An arginine on a loop between helices marked this site on the target, a nucleotide kinase. Beside it ran helical surfaces that mixed nonpolar side chains with acidic and basic ones. The binder was a nanobody, numbered here sequentially along its chain rather than by an antibody scheme.

Target sequence: MTDLVNHPQHYAEHYDHEVIELTQHLSFCLGNAVKYILRAPFKGTELLDLQKAEWYVRRMVDEFSADECRAQVIARRGNFSSILCSFRNALVTELVLACGRGDKTSLNAVLSDLRENINRRK

Starting binder sequence: QVQLAESGGGLVQPGGSLRLSCSASGGNLDRYLMGWYRQAPGKQRELVASITSPYIQYTNYADSVKGRFTISRDNVEKRVYLEMNNLKPEDTAVYYCNAVRFSDEYWGQGTQVTVSS

In silico complex, binder last:
Amino acid sequence: MTDLVNHPQHYAEHYDHEVIELTQHLSFCLGNAVKYILRAPFKGTELLDLQKAEWYVRRMVDEFSADECRAQVIARRGNFSSILCSFRNALVTELVLACGRGDKTSLNAVLSDLRENINRRK
Amino acid sequence: QVQLAESGGGLVQPGGSLRLSCSASGGNLDRYLMGWYRQAPGKQRELVASITSPYIQYTNYADSVKGRFTISRDNVEKRVYLEMNNLKPEDTAVYYCNAVRFSDEYWGQGTQVTVSS
């Protein structure tokens, strides 16, 4: 039985960095979308996690202006780019870029890719 | 089956330049994160540079190569390049092309880059 107090579930066993090292620079919707995408392969609830990520991405597509999307990326100092790439996930990389640029067309393209992945798993 | 092939490696003197090329066959990698990694003897494989899809083309670089290396992606030729300038002995390694999208991942066989007097 896993001791979750002293050995909390960590993504570090599967990634070179902790997910928080990336998401601490992201606001609520983007941070949650990224968290669920990166968590999905490892939690035994992959489809559900991707559906949760899709909900947050759709929220930004449907409800956020370009400026509000840009506001989802809080800081880009130090080794942000290296940390982002370390997760080896094109969808996460493109999602963060689309938001940071306020690029709603690219954000919608990311949503379509995520939905395709969800459908492949159903 | 997707296959990646690197070319352009070789022996070069410190301060010199090389251009690596990575080509893909057997599939469409437009939605993949493309990257260059390197591995020196006795060391772990490390990221050098990465570039996203041809639609966004966000680039990332290891701190040790920033300002000296440039990754690029040619949408017409379907190739990924690594321009390496001002090469140093510590850049000596086997360089690998990588493509990844979720659980789909491909590696090339590698090309040796040696920087030596």
């Amino acid at each position: 039985m896993t001791d979750l107090v002293n050995h909390p579930q960590h993504y570090a066993e599967h990634y070179d960095h902790e997910v928080i090292e990336l998401t601490q620079h992201l606001s609520f919707c983007l941070g949650n979308a990224v968290k669920y995408i990166l968590r999905a392969p490892f939690k035994g609830t992959e489809l559900l996690d991707l559906q949760k990520a899709e909900w947050y991405v759709r929220r930004m597509v449907d409800e956020f202006s370009a400026d509000e999307c840009r506001a989802q990326v809080i800081a880009r100092r130090g080794n942000f780019s290296s940390i982002l790439c370390s997760f080896r996930n094109a969808l996460v990389t493109e999602l963060v870029l689309a938001c940071g640029r306020g690029d709603k067309t690219s954000l919608n393209a990311v949503l379509s890719d995520l939905r395709e992945n969800i459908n492949r798993r159903k | 089956q997707v296959q990646l092939a690197e070319s352009g490696g070789g022996l070069v003197q410190p301060g010199g330049s090389l251009r690596l090329s990575c080509s893909a066959s057997g599939g469409n990698l437009d939605r993949y994160l493309m990257g260059w990694y390197r591995q020196a003897p006795g060391k772990q494989r490390e990221l050098v540079a990465s570039i996203t899809s041809p639609y966004i083309q966000y680039t990332n670089y290891a701190d040790s190569v920033k300002g000296r290396f440039t990754i690029s992606r040619d949408n017409v030729e379907k190739r990924v390049y690594l321009e390496m300038n001002n090469l140093k002995p510590e850049d000596t390694a086997v360089y690998y092309c990588n493509a990844v999208r979720f659980s789909d991942e491909y590696w090339g066989q590698g090309t040796q880059v040696t920087v030596s007097s």

Every structure, gain and loss described here was a computational estimate, not a measurement. Each candidate carried substitutions in the binder and was compared with the template, the best design up to that point.

At the start, that target arginine, R88, formed a salt bridge with binder E105 and lay against binder V100 and W107. The binder's CDR2 loop covered target E94 and L97, while binder R101 in CDR3 paired with target D113 and E116.

## Candidate 1: positions 58 and 102

According to the prediction, Y58F and F102H made the binder better at holding the target. In CDR2, F58 kept the contact with target L97 and added target C85, nonpolar neighbors that plausibly suited a ring without a hydroxyl. In CDR3, H102 stayed against target N117 and traded contact with L91 for a hydrogen bond to D113, which phenylalanine's ring could not make.

Elsewhere, binder Q57 gained a backbone hydrogen bond to target R101 and binder I56 reached target A98. Binder L47 left target C85, and binder N60 lost its hydrogen bond to target S81. Neither substitution could be credited alone, and both entered the template.

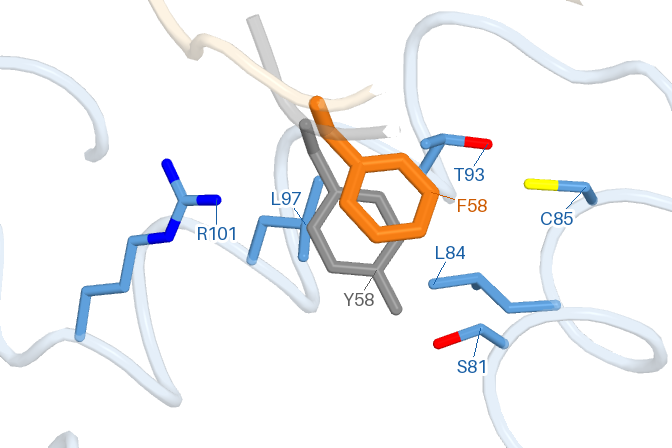
Y58F is shown near target C85 and L97, with the old side chain gray, the new one orange and target residues blue. Each close-up shows one of several predicted models, with close polar atoms joined by dashes; the text counts only contacts that most of the models share.

## Candidate 2: positions 52, 56 and 105

As a result of T52L, I56V and E105D, predicted affinity rose. In CDR2, T52 had only grazed the target, whereas the larger, nonpolar L52 rested against target A90, T93 and E94. The smaller V56 kept target L97 but gave up E94, A98, R101 and S106. In CDR3, D105 preserved the salt bridge to target R88 with a shorter side chain.

Binder R31 also gained a salt bridge to target E94 and binder F58 reached target T93, while binder S53 lost its backbone hydrogen bond to E94. Closer packing around position 52 may have outweighed the losses. All three substitutions were carried forward.

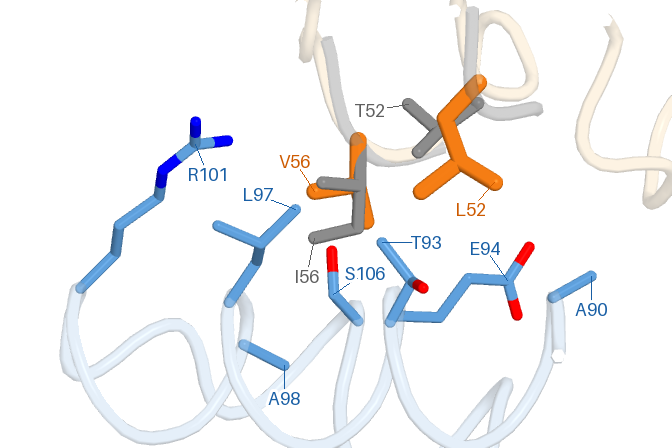
T52L and I56V are shown with target A90, T93, E94 and L97.

## Candidate 3: positions 29, 33 and 101

With L29V, L33M and R101K, the binder was predicted to bind far more loosely. In CDR1, position 29 had no lasting target contact before or after, and M33 touched target R88 and A90 just as leucine had. K101 kept the salt bridge to target D113, but binder H102 lost its hydrogen bond there. Lysine may have supported that polar network less well, though so small a change hardly explained the size of the drop. The template stayed.

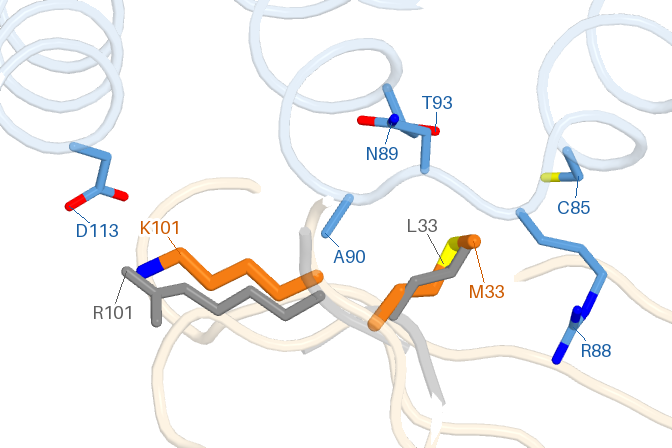
L33M and R101K are shown with target R88, A90 and D113.

## Candidate 4: positions 33 and 55

Put simply, L33M and Y55P made the modelled binder stick far less tightly. No reliable binding geometry emerged, so new contacts could not be read. In the template, L33 met target R88 and A90, while Y55 only brushed target S106. Proline restricts the backbone and might have distorted CDR2, but its effect was not isolated. The pair was dropped.

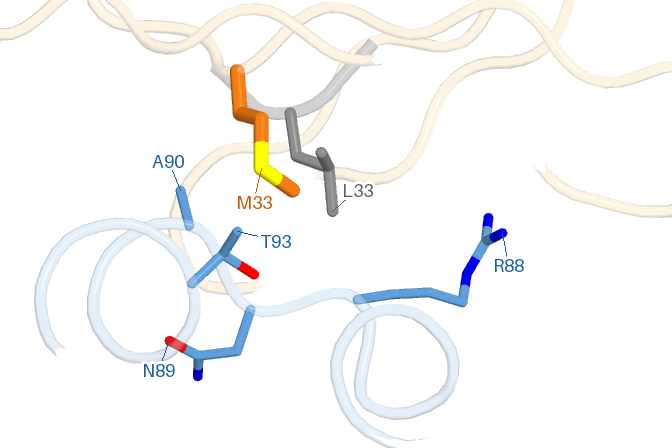
L33M is shown beside target R88, A90 and T93.

## Candidate 5: positions 33, 55 and 104

The prediction had L33M, Y55P and D104E making the binder much worse at holding the target, again with an uncertain placement. This was the previous pair plus a longer acid at a CDR3 position that had no persistent target contact. D104E offered no rescue, and the template was unchanged.

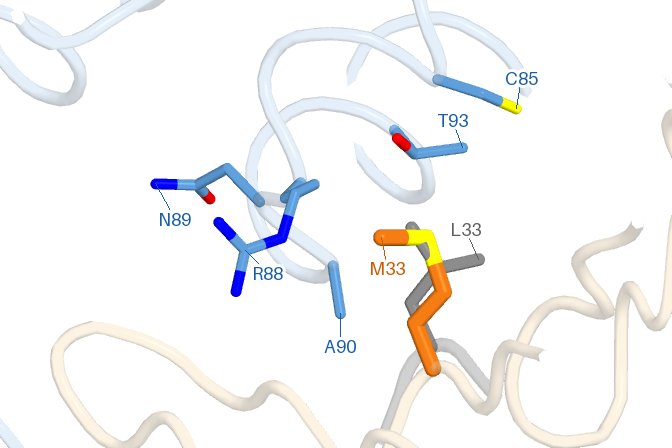
L33M is shown among target C85, R88, A90 and T93.

## Candidate 6: positions 58 and 105

Following F58S and D105L, much of the predicted affinity was lost, and the binder could not be placed with confidence. F58 had spanned target S81, C85, T93 and L97, a surface too broad for serine. Leucine could not replace the salt bridge from D105 to target R88. Either loss might have been enough, and neither substitution was kept.

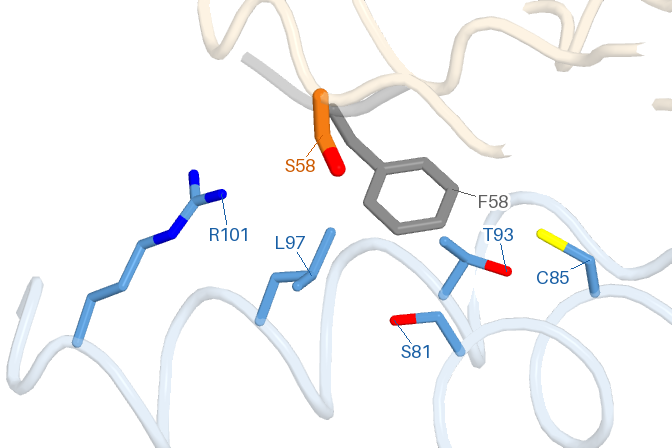
F58S, laid onto the template's pose, is shown with target S81, C85, T93 and L97.

## Candidate 7: positions 33 and 100

As for L33N and V100S, the binder was expected to bind far more loosely, and its position was unresolved. Both original residues had leaned against target R88, with L33 also covering A90. Arginine has a hydrocarbon stem and a flat face that can accept nonpolar neighbors, so polar replacements probably served it poorly. The template stood.

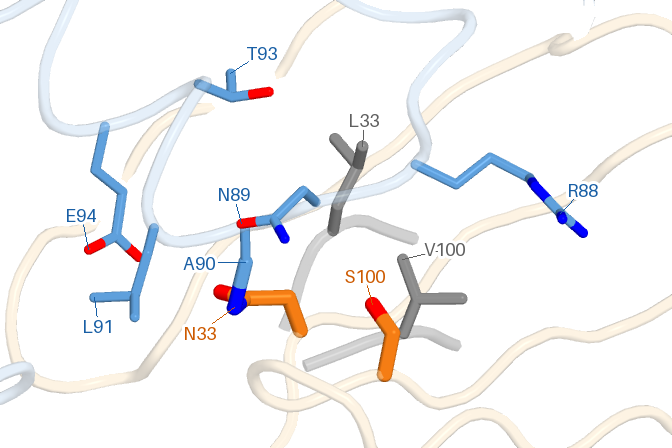
L33N and V100S are shown around target R88, N89 and A90.

## Candidate 8: positions 33, 56 and 58

In short, L33M, V56I and F58D made the binder stick much less tightly in the model, with no dependable pose. V56I restored the starting residue beside target L97, and L33M kept its position nonpolar. F58D was the likeliest cause, since it put a charge where a ring had covered target C85 and L97. The candidate was set aside.

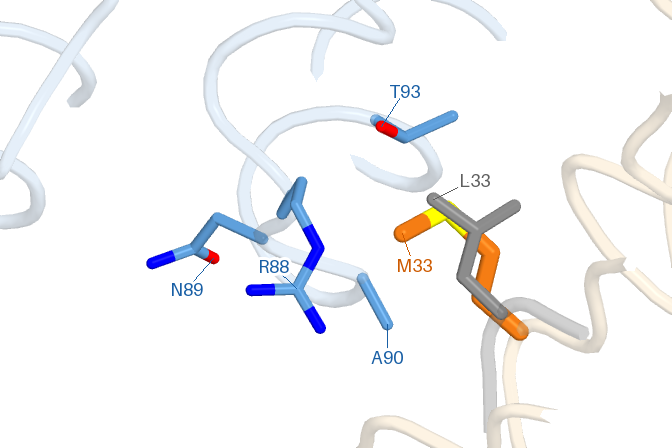
L33M is shown next to target R88, N89 and A90.

## Candidate 9: positions 31 and 58

According to the prediction, R31K and F58L left the binder far worse at holding the target, without a settled pose. In CDR1, R31 had paired with target E94 and touched A109 and D113. Lysine kept the charge and leucine kept the nonpolar character, but both gave up a broad, flat group, so shape may have mattered. Neither was adopted.

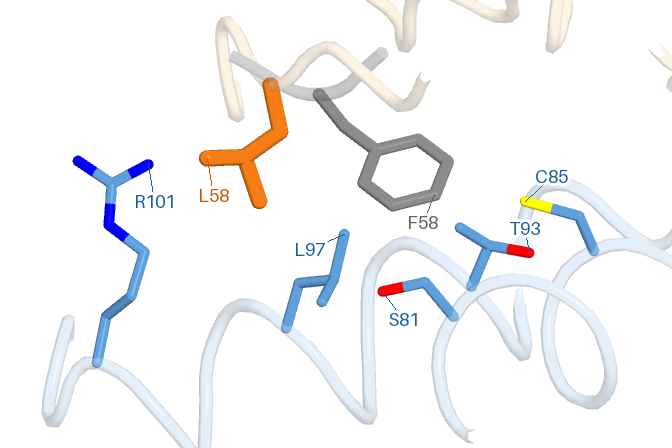
F58L is shown with target S81, C85, T93 and L97.

## Candidate 10: positions 33, 58 and 98

As a result of L33V, F58W and N98A, computed affinity fell steeply and the placement became unreliable. Valine offered less reach toward target R88 and A90, and alanine could not make the hydrogen bond from binder N98 to R88. Tryptophan may also have been too bulky for the space F58 occupied. The template was retained.

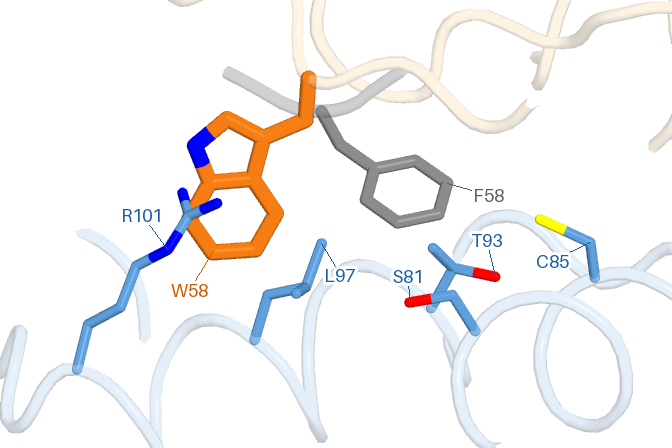
F58W, laid onto the template's pose, is shown near target C85, T93 and L97.

## Candidate 11: positions 33, 58 and 102

With L33M, F58L and H102A, predicted binding was far looser, and no trustworthy complex emerged. H102 had hydrogen-bonded to target D113 and touched L91 and N117, roles that a methyl group could hardly fill. Leucine again removed the ring over target C85 and L97. The causes could not be separated, and nothing was carried forward.

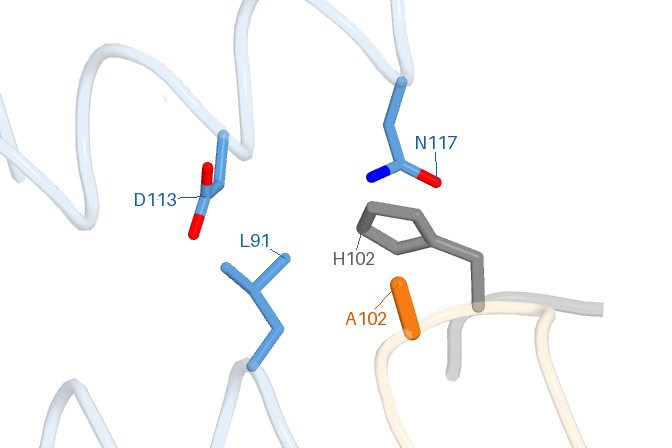
H102A is shown with target L91, D113 and N117.

## Candidate 12: positions 33, 52 and 98

Put simply, L33V, L52V and N98Y made the modelled binder stick far less tightly, in no well-defined position. The valines shortened side chains that had met at target A90, possibly leaving a gap. Tyrosine put a large ring where the compact N98 had hydrogen-bonded to target R88. The template stayed.

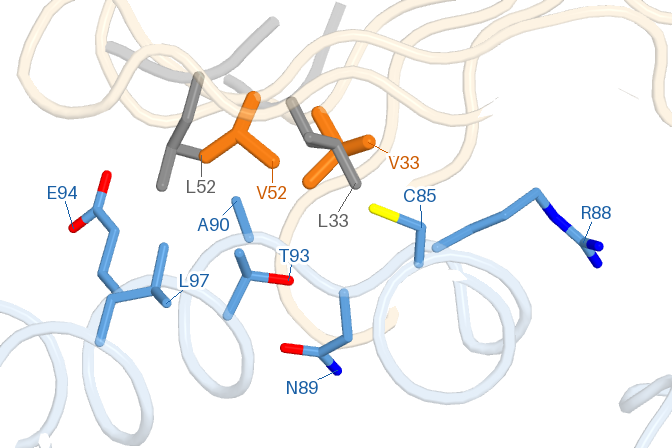
L33V and L52V are shown with target R88, A90, T93 and E94.

## Candidate 13: positions 50, 52 and 57

In the prediction, S50Y, L52H and Q57E made the binder much worse at holding the target and left its pose in doubt. S50 had only skimmed target C85, but tyrosine may have overfilled that space. Histidine brought polarity to the leucine's place against target A90, T93 and E94. Q57 had bonded to target R101 through a backbone interaction, so its new charge had no established role. All three were discarded.

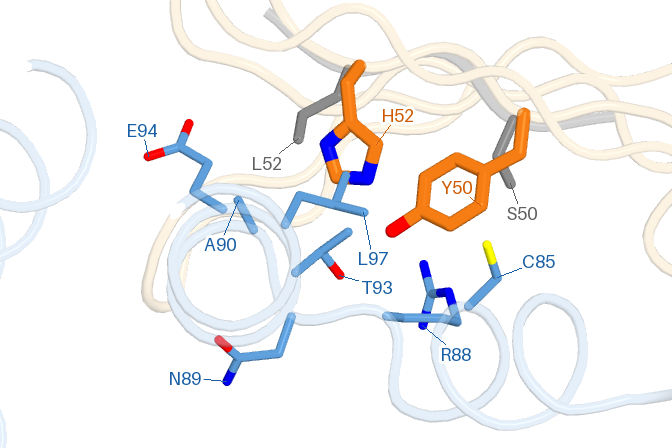
S50Y and L52H are shown with target C85, A90, T93 and E94.

## Candidate 14: positions 56, 100 and 102

After V56F, V100E and H102S, predicted affinity dropped sharply, and the binder found no convincing placement. Glutamate beside target R88 might have looked attractive, but it replaced a nonpolar contact near the already acidic binder D105. Serine probably lacked the reach to link target D113 and N117, and phenylalanine added bulk against target L97. The template was unchanged.

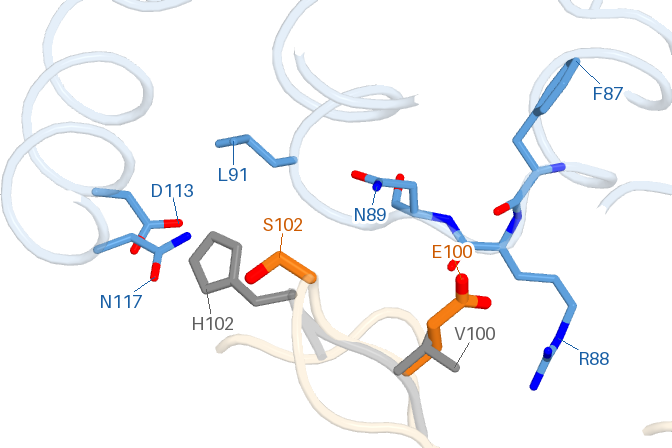
V100E and H102S, laid onto the template's pose, are shown with target R88, D113 and N117.

## Candidate 15: positions 33, 50 and 54

As for L33M, S50V and P54A, the binder was predicted to bind more tightly. M33 kept target R88 and A90 and extended to T93. V50 settled against target C85, which serine had scarcely reached, plausibly adding nonpolar contact without crowding. Position 54 made no sustained contact as either residue. Binder L52 let go of target A90, and binder H102 of target L91.

All three substitutions entered the template. L33M had appeared in several losing candidates, so its companions, or the way they fitted with it, probably decided those outcomes.

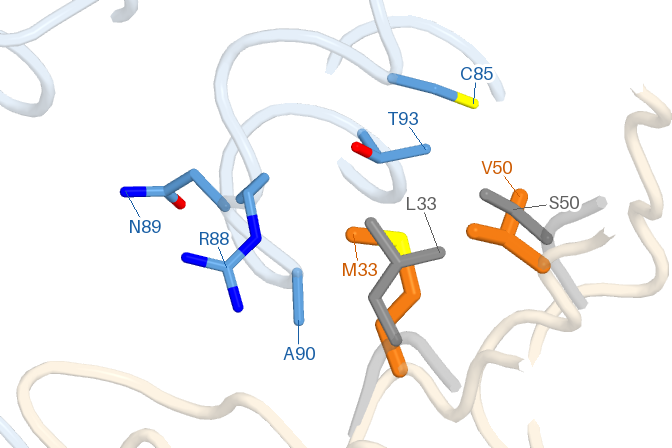
L33M and S50V are shown with target C85, R88, A90 and T93.

## Candidate 16: positions 100, 102 and 104

In short, V100Y, H102Y and D104H made the binder stick far less tightly in the model, with no secure pose. In the new template, H102 hydrogen-bonded to target D113 and R120, V100 lay against target R88, and D104 just grazed R120. The larger tyrosines may have disrupted that CDR3 arrangement. None of the three was kept.

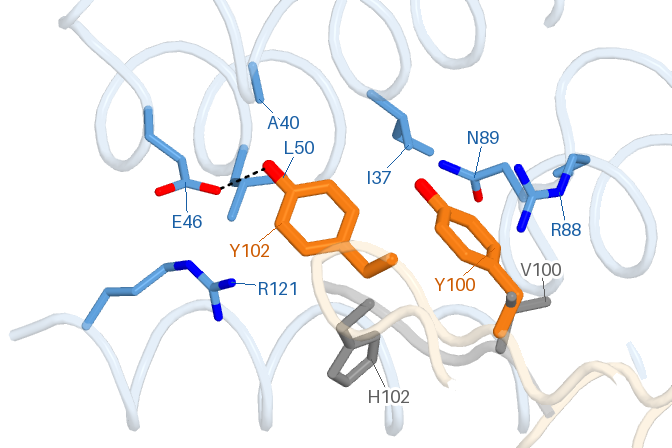
V100Y and H102Y are shown with target E46, L50, R88 and R121.

## Candidate 17: positions 101, 102 and 103

According to the prediction, R101K, H102L and S103N made the binder worse at holding the target. K101 no longer sat close to the like charge of target R120 and still paired with D113, but the salt bridge to E116 was gone. L102 touched target N117 and L50 while forfeiting histidine's hydrogen bonds. Position 103, formerly just brushing target R121, now hydrogen-bonded to target E46. The new contacts apparently did not repay the losses, and the template stood.

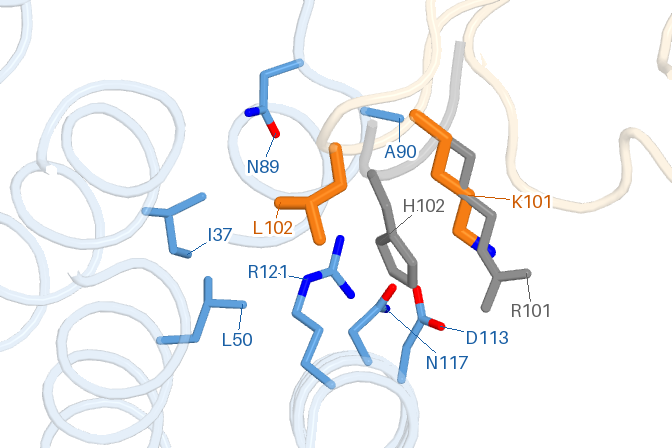
R101K and H102L are shown with target L50, D113 and N117.

## Candidate 18: positions 31, 55 and 103

As a result of R31Y, Y55E and S103L, predicted affinity fell greatly, and the pose was indeterminate. R31 had hydrogen-bonded to the backbone of target A109 and lain against D113. Tyrosine removed a positive charge beside that acid, a plausible cause, since Y55 and S103 had only fleeting contact with target S106 and R121, respectively. The candidate was dropped.

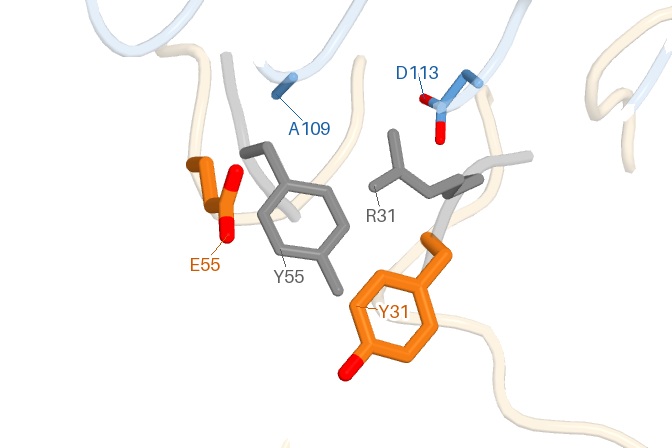
R31Y and Y55E are shown with target A109 and D113.

## The final design

Candidate 15 was the best overall, with a confidently modelled interface and far better predicted binding than the start. It carried L33M, S50V, T52L, P54A, I56V, Y58F, F102H and E105D.

Final binder sequence: QVQLAESGGGLVQPGGSLRLSCSASGGNLDRYMMGWYRQAPGKQRELVAVILSAYVQFTNYADSVKGRFTISRDNVEKRVYLEMNNLKPEDTAVYYCNAVRHSDDYWGQGTQVTVSS

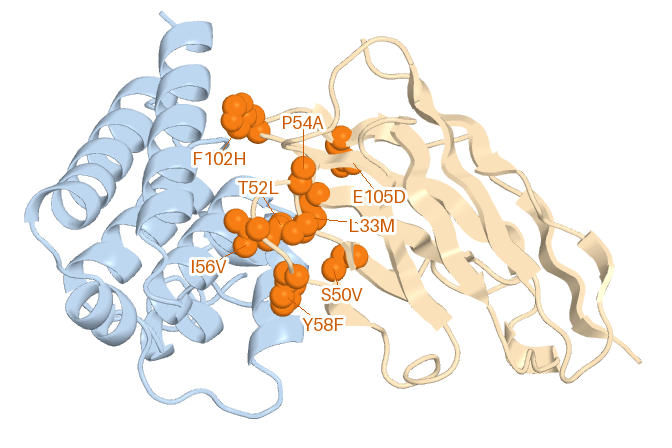
The final complex is shown with the target pale blue, the binder pale orange and the side chains that differ from the start as orange spheres.

## What the target wanted

Substitutions always came in groups, so these preferences were inferences. Over target C85, A90, T93 and L97, the predictions favored well-fitted nonpolar side chains: binder M33, V50, L52, V56 and F58. Around target R88, they favored an acid at binder position 105, hydrogen bonds from binder Y37 and N98, and a compact nonpolar residue at 100. Near target D113 and E116, they favored binder arginines at 31 and 101, and a histidine at 102 able to hydrogen-bond to target D113 and R120. Binder S53 and Q57 added hydrogen bonds to target E94 and R101, respectively.

The predictions weighed against candidates that replaced F58, V100 or H102, swapped either arginine for lysine, or removed the polar partners of target R88. They also disfavored those that shortened positions 33 and 52 or made them polar, put a large ring at 50, or introduced proline at 55.